# A minibinder for a Ktedonobacteraceae tail assembly chaperone

The surface this binder covers has two parts. One consists of the target's strands, where exposed hydrophobic side chains sit among charged ones. The other is formed by neighbouring helices, with a nonpolar patch bordered by lysines, glutamates and an arginine. The target is a tail assembly chaperone from Ktedonobacteraceae, possibly a single domain of it, and the binder is a helical protein of 86 residues.

Target sequence: MSEQFLFDDFFVAQDASDEGELIEVEINDRLVPVYIKRGLSFEDKAAAKAVGVKQRVKPNGEVEIVSMDEAAFAVELLYRCIVSWPFVYSSGRKVPVSRENIRLMLSEGAEAVAQVLLQRINKKREAKQPFTTPSE

Starting binder: SRRRRRRRFIKKVAIRVFNSFMEAVRKAGIEDDEEAVEELFEEYLEKYGEKVAEALGDDNGEDRQLFIRYMYMLYFFVYDDDDDDQ

Structure prediction before any mutation:
């Protein structure tokens, strides 16, 4: 009886990390509070990469980027990263975080959130870039 | 539209610059030196961000910012560590 295989002993409790980290993102001149995952899993990163970029392997084995679908990349990245957002319908019901609803966001807003997420993922040089952090 | 053509032009430039960056990394033999790769990337952002701004007459920094955004997306795709270290 004392040797039960309890979920809590073998798994990371998803609810303990569900709230996420608060960020504030300016979308269309409004500051929007969004909660994001504290980090992306390998699967989440791979999913975003798979939808966003086409590459080819040249005859010499070298990789070349052929094209980029930045909108598809941004949608998948946001879908994988967002824990919650504050949007509601006029009825007061919460807008679910879904790929469909993310696609309905204004593209400049979705790309702005994606840029903030990418900068957090690439933290090593964020604080002191050679050029001034652009105002948006 | 004009805005859509301008974004498409900037994206094409970013892809070409990024391919040149990857070649420079390989040519320098620094693929396994994460700090060196990041330093070279920042040099490319600065150099070619200035060139994009000059070529397009970018007075408010919007074109430069878009170029940088595309470069970071490509950098994430190619050089982001896939390990889950969070």

Every structure and binding effect described here is computed rather than measured. Each candidate is made from the template, the best design so far, and compared with it. Binder residues under mutation are spelled out in full, while three-letter names belong to the target unless marked as the binder's.

## The strand edge and the flanking helices

We begin with isoleucine 15 to leucine, asparagine 19 to arginine and arginine 64 to histidine. In binder helix 1, the isoleucine rests on the target's Ile65 and Ser67, while the asparagine touches Ile65 and hydrogen-bonds to its backbone. Arginine 64 has no stable contact. Due to these mutations, the predicted interaction is severely undermined. The new arginine keeps the hydrogen bond, but the leucine only grazes Ile65 and Met68, and the binder shifts. A looser fit against the strand is a plausible cause.

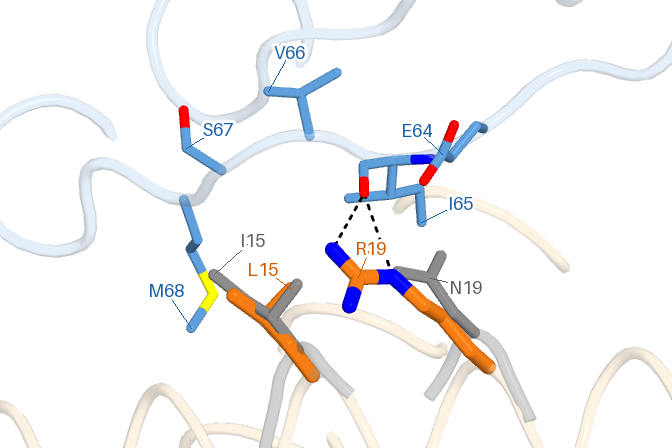
Isoleucine 15 to leucine and asparagine 19 to arginine near Ile65, Ser67 and Met68, with old side chains gray, new ones orange and target residues blue. Here and below, any dashes link polar atoms that lie close in one sampled model; the text counts only contacts that most of the models share.

Glutamate 38 to phenylalanine replaces a helix 2 residue that forms a salt bridge with Arg125. The mutation is expected to leave binding as is. The ring hardly reaches Arg125, and the binder's Glu34 loses its bridge to Lys124. These ion pairs probably contribute little, as is common where water competes for the charges.

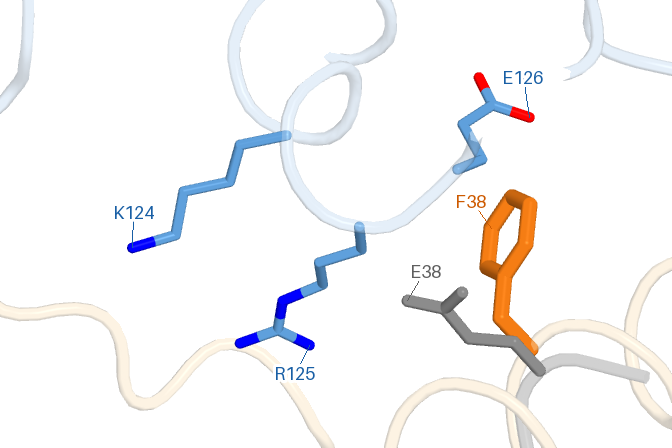
Glutamate 38 to phenylalanine beside Lys124 and Arg125.

Next come glutamate 35 to alanine, arginine 69 to leucine and phenylalanine 77 to methionine. The glutamate has no lasting contact. In helix 3, the arginine pairs with Glu111 and hydrogen-bonds to Gln115, and the phenylalanine lies against Lys49, Val53, Gln55 and Ile65. Versus the template, this candidate is predicted to bind better, and it becomes the new template. The binder shifts, with the leucine still against Glu111 and Gln115. The methionine trades Gln55 and Ile65 for Gly52, Met68 and Phe73. Its flexible chain may fit this nonpolar patch better than a rigid ring, although no mutation is tested alone.

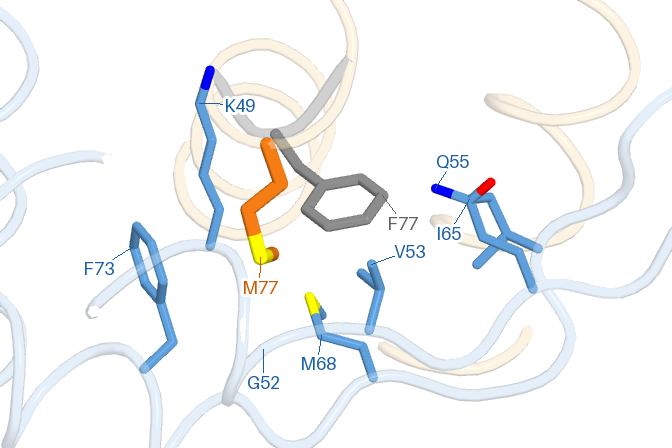
Phenylalanine 77 to methionine among Lys49, Gly52, Val53, Met68 and Phe73.

Arginine 26 to alanine removes a helix 1 side chain that leans on Glu62 and pairs with its charge. With this mutation, the modelled interaction is undisturbed. Alanine makes no replacement contact, so this salt bridge also appears dispensable.

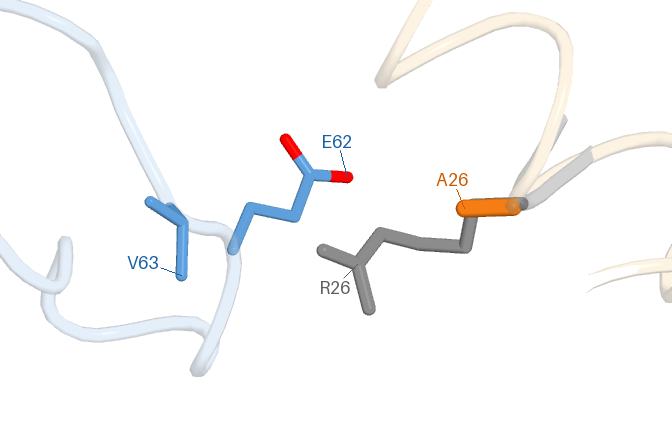
Arginine 26 to alanine near Glu62.

Glutamate 34 to aspartate shortens a helix 2 residue that, in the current template, no longer holds on to the target. This is expected to leave binding much the same. Aspartate keeps the charge and likewise finds no steady partner.

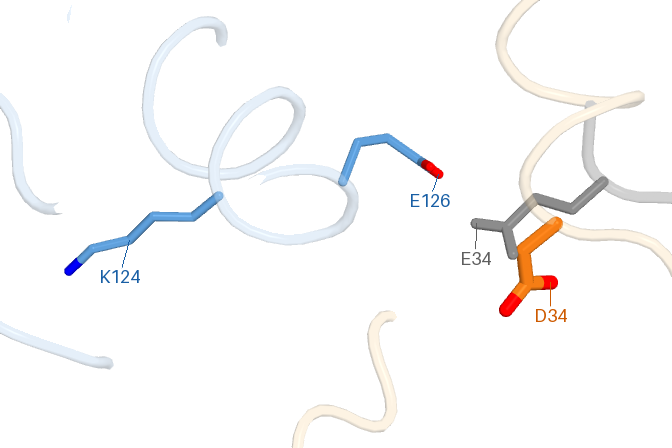
Glutamate 34 to aspartate near Lys124 and Glu126.

## Around the target's Ile65, Met68 and Glu70

The next candidate combines lysine 11 to valine, asparagine 19 to alanine and glutamate 42 to tyrosine. The lysine lies along Met68 and Glu70, bonding to the backbone of the former and the charge of the latter. The asparagine touches Glu64 and Ile65 and keeps its backbone bond, while the glutamate is unengaged. Versus the template, the candidate binds worse in the prediction. Valine retains only a nonpolar contact with Glu70, alanine loses touch, and tyrosine brushes Asn122 and Arg125. Losing the lysine's polar bonds may matter, though the effects cannot be separated.

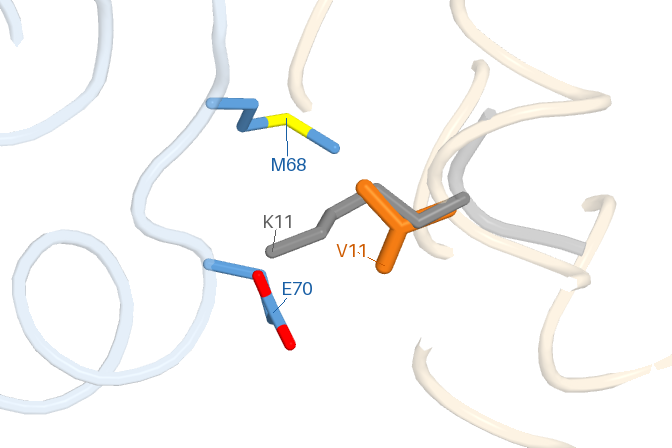
Lysine 11 to valine beside Met68 and Glu70.

Leucine 45 to glutamate puts a charge at a helix 2 position with no steady target contact. Under this mutation, the computed interaction is essentially undisturbed. The glutamate also stays out of the interface, and a new bridge from the binder's Asp84 to Lys45 brings no evident benefit.

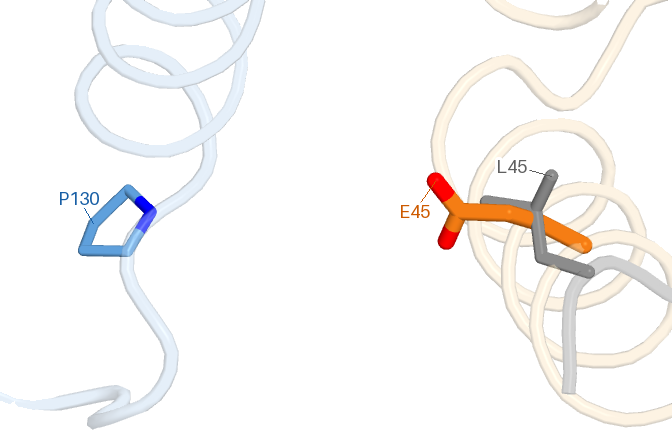
Leucine 45 to glutamate, with the target's Pro130.

Now take isoleucine 15 to valine, tyrosine 70 to histidine and tyrosine 72 to valine. The isoleucine touches Ile65 and Ser67, tyrosine 70 covers Met68 and Glu70, and tyrosine 72 skims Leu118. The set is expected to weaken binding greatly. Valine 15 reaches only Ile65, histidine keeps both partners, and valine 72 meets Leu118. Such modest contact changes do not fully explain the drop, but smaller, less hydrophobic side chains at 15 and 70 may cover the strand poorly.

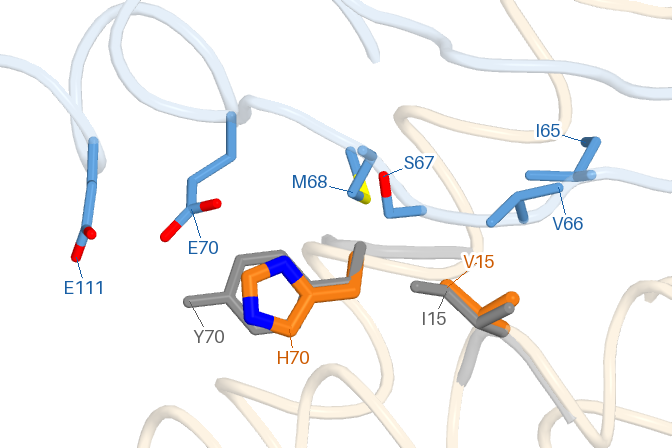
Isoleucine 15 to valine and tyrosine 70 to histidine near Ile65, Ser67, Met68 and Glu70.

Phenylalanine 41 to tyrosine, glutamine 65 to phenylalanine and leucine 74 to alanine come together. Phenylalanine 41 has no stable contact, the glutamine just reaches Gln115, and the leucine sits against Met68. Versus the template, predicted binding is far worse. The binder cannot be placed with confidence, so there are no new contacts to interpret. A cavity beside Met68 is one possible cause, and a disturbed binder fold is another.

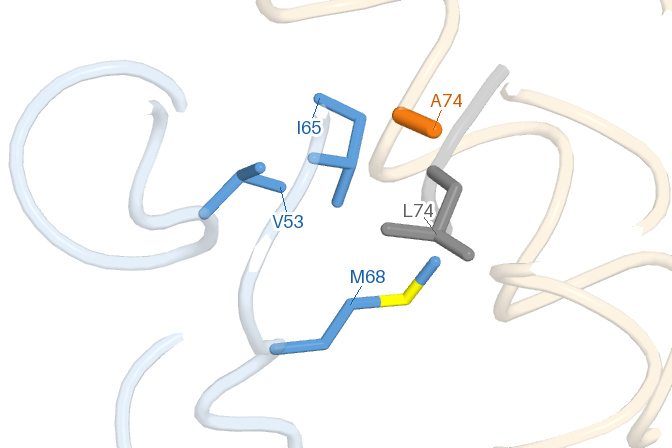
Leucine 74 to alanine near Val53, Ile65 and Met68.

Asparagine 19 to serine, glutamate 34 to arginine and leucine 74 to valine revisit familiar positions. The asparagine engages Glu64 and Ile65, the glutamate is free, and the leucine touches Met68. Due to this combination, the modelled interaction is badly undermined. Serine and arginine find no partners. Valine contacts Ile65 and Met68, yet binder helix 1 loses its touch on Ser67 and Glu62. Both smaller residues at 74 accompany large losses, suggesting that length matters there, though neither is tested alone.

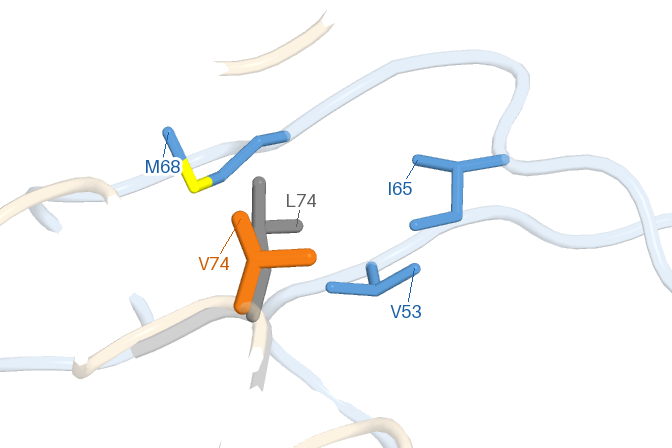
Leucine 74 to valine near Val53, Ile65 and Met68.

## Binder helix 3 and the target's helices

Consider phenylalanine 76 to tyrosine, methionine 77 to isoleucine and aspartate 81 to tyrosine. The phenylalanine nestles among Lys45, Lys49, Phe73, Leu118 and Ile121, the methionine spans Lys49, Gly52, Val53, Met68 and Phe73, and the loop aspartate is unengaged. These mutations are expected to leave binding about where it is. The binder shifts, bringing tyrosine 76 against Phe73, Leu77 and Leu117, while isoleucine keeps Lys49, Val53 and Phe73. The patch seems to accept more than one hydrophobic arrangement.

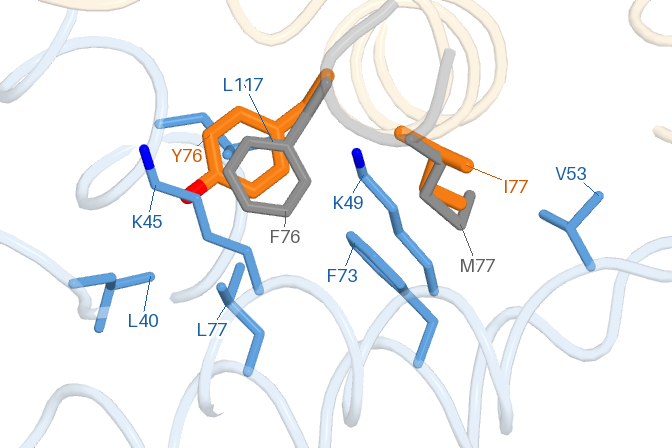
Phenylalanine 76 to tyrosine and methionine 77 to isoleucine near Lys49, Val53, Phe73, Leu77 and Leu117.

Another candidate carries asparagine 19 to alanine, tyrosine 75 to glutamine and aspartate 82 to glutamine. The asparagine engages Glu64 and Ile65, the tyrosine touches Arg125, and the aspartate touches Phe42. Versus the template, it is predicted to bind equally well. Alanine again loses contact, the glutamines make only glancing contacts, and the binder's Phe18 settles on Ile65. The asparagine's hydrogen bond thus seems unnecessary, which points toward lysine 11 or glutamate 42 in the earlier candidate with this alanine.

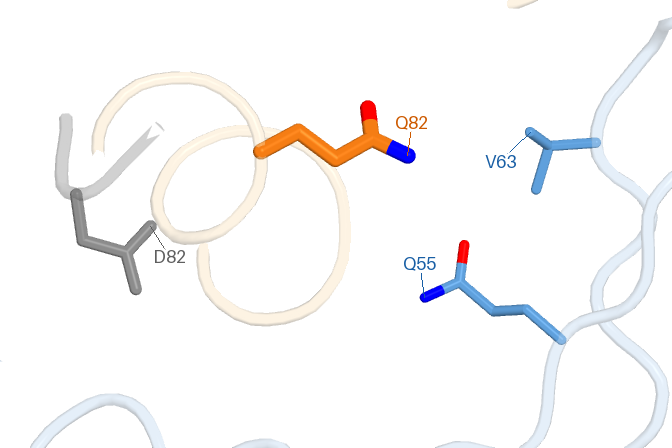
Aspartate 82 to glutamine with Gln55 and Val63, the old binder overlaid on the new pose.

Tyrosine 72 to aspartate replaces a ring that only skims Leu118. Due to this mutation, the predicted interaction is reinforced, and the candidate becomes the template. The aspartate lies against Leu118, and its backbone hydrogen-bonds to Asn122. The binder's Leu69 gains Ala114 and its Met73 gains Leu118. Removing the ring may let helix 3 sit closer, and an acid suits the nearby Arg125. Size alone may not suffice, since valine here belonged to a much weaker candidate in the predictions.

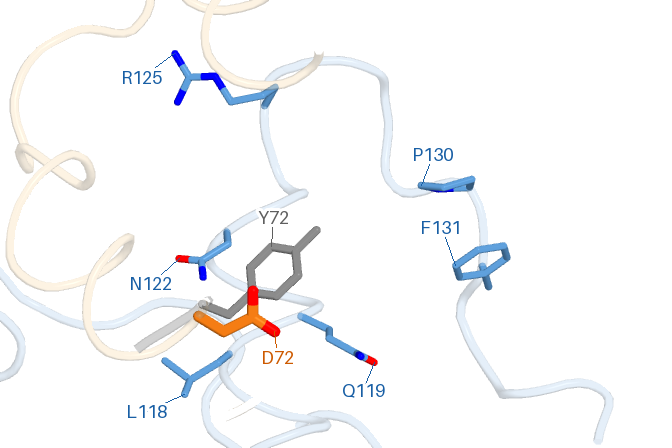
Tyrosine 72 to aspartate near Leu118, Asn122 and Arg125.

Aspartate 33 to asparagine, isoleucine 68 to threonine and tyrosine 79 to phenylalanine alter peripheral residues, of which only the isoleucine brushes the target, at Gln115. They are expected to leave binding as is. Threonine makes the same faint contact and the others stay clear, so little changes at the interface.

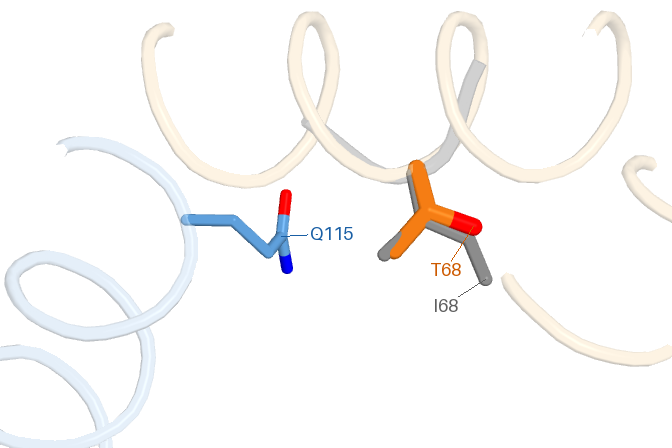
Isoleucine 68 to threonine beside Gln115.

## The surface from the target's Glu62 to Phe73

Next are phenylalanine 18 to arginine, methionine 22 to isoleucine and tyrosine 75 to phenylalanine. Phenylalanine 18 grazes Ile65, the methionine rests on it, and the tyrosine touches Asn122. Versus the template, the candidate is modelled to bind worse. Position 75 keeps its contact, but the isoleucine meets Glu62 instead of Ile65, which now has the arginine against it. The binder's Asn19 also stops packing there. Exchanging nonpolar cover for a charged neighbour probably suits Ile65 poorly.

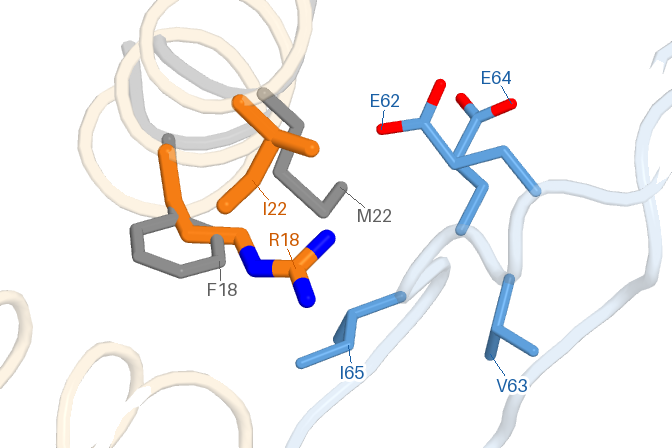
Methionine 22 to isoleucine and phenylalanine 18 to arginine along Glu62 to Ile65.

Lysine 11 to arginine, arginine 26 to isoleucine and leucine 74 to methionine change the residues that meet, respectively, Met68 and Glu70, Glu62, and Met68. With these mutations, the computed interaction is undisturbed. Arginine 11 loses the backbone bond but keeps the Glu70 salt bridge, isoleucine touches Glu62, and methionine reaches Ile65 and Met68. A long positive residue at 11 and a long hydrophobic one at 74 appear sufficient.

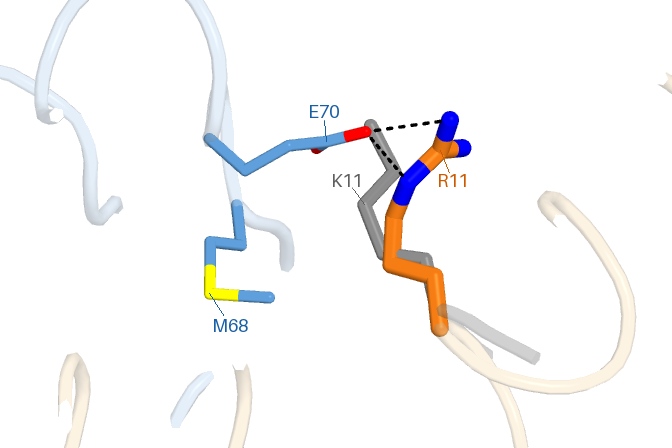
Lysine 11 to arginine beside Met68 and Glu70.

Methionine 73 to glutamate changes a helix 3 residue surrounded by Met68, Glu70, Phe73 and Leu118. It is expected to weaken binding sharply. The binder shifts, the glutamate keeps only Phe73 and Leu118, and the binder's Met77 also leaves Met68. Burying a carboxylate among nonpolar groups costs it its hydration, and Glu70 probably repels it too.

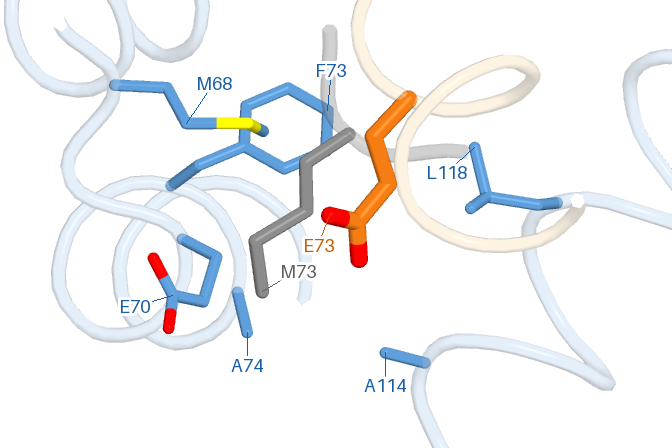
Methionine 73 to glutamate among Met68, Glu70, Phe73 and Leu118.

Phenylalanine 76 to valine is combined with aspartate 80 to phenylalanine and aspartate 81 to tyrosine. The ring contacts Lys45, Lys49, Phe73, Leu118 and Ile121. Aspartate 80 pairs with Lys45 and bonds through its backbone to Lys49, while aspartate 81 is free. Versus the template, predicted binding is about equal. In a shifted pose, valine keeps Leu118 and Ile121, phenylalanine 80 covers Phe42, Lys45 and Lys49, and tyrosine brushes Lys45. The added ring may compensate for the one removed.

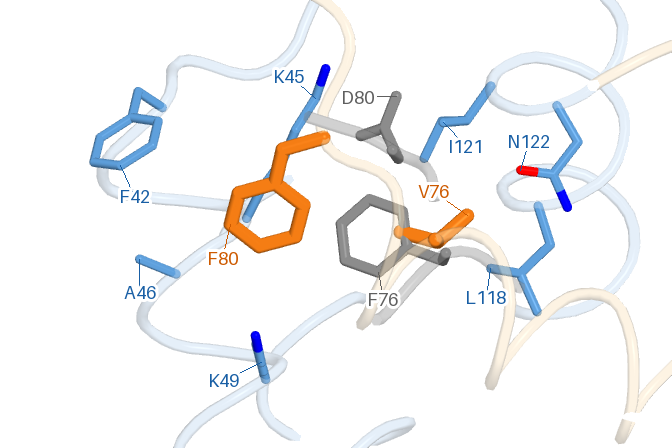
Phenylalanine 76 to valine and aspartate 80 to phenylalanine near Phe42, Lys45, Lys49, Leu118 and Ile121.

Glutamate 23 to arginine, valine 78 to methionine and tyrosine 79 to phenylalanine involve two residues without steady contacts and a valine that scarcely reaches Ile65. Due to these mutations, the predicted interaction is reinforced, and the candidate becomes the template. Methionine now rests on Ile65, joined by the binder's Phe18 and Leu74. Arginine lies against Glu62, though near the like charge of Lys58, and phenylalanine 79 stays clear. Fuller burial of Ile65 is a likely reason, but the arginine may share the credit.

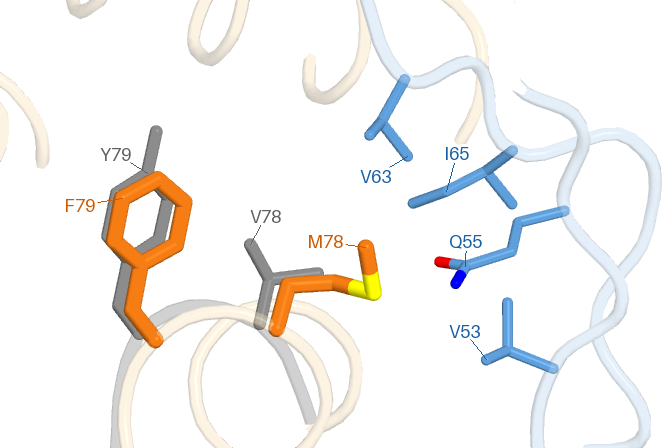
Valine 78 to methionine and tyrosine 79 to phenylalanine near Val53, Gln55, Val63 and Ile65.

## What the target asks of a binder

That template is the best design overall, predicted to bind far better than the start and with a confidently modelled interface. It carries the binder residues Arg23, Ala35, Leu69, Asp72, Met77, Met78 and Phe79.

Final binder: SRRRRRRRFIKKVAIRVFNSFMRAVRKAGIEDDEAAVEELFEEYLEKYGEKVAEALGDDNGEDRQLFILYMDMLYFMMFDDDDDDQ

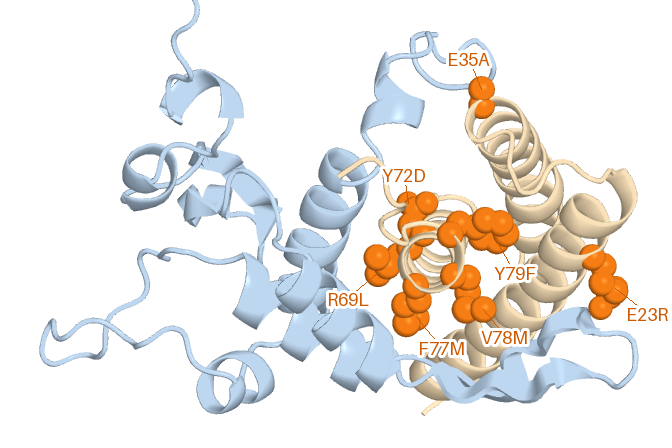
The final complex, with the target pale blue, the binder pale orange and side chains that differ from the start as orange spheres.

The predictions favor continuous hydrophobic cover over the target's Ile65, Met68, Phe73 and Leu118. The clearest case is binder position 73, where methionine fits and an acid is heavily penalized. Combined mutations suggest keeping the binder's Ile15, Phe18, Met22 and Tyr70, with leucine or methionine at 74 and methionine at 78. Positions 76 and 77 accept several hydrophobic shapes.

Around this core, the predictions favor lysine or arginine at binder position 11, facing the target's Glu70, and aspartate over tyrosine at 72, where it pairs with the target's Arg125 in the final model. Outer salt bridges from binder positions 26 and 38 seem optional. The changes to avoid are burying charge in the nonpolar centre and, less certainly, shortening the side chains at 15 and 74 or placing a charge against the target's Ile65.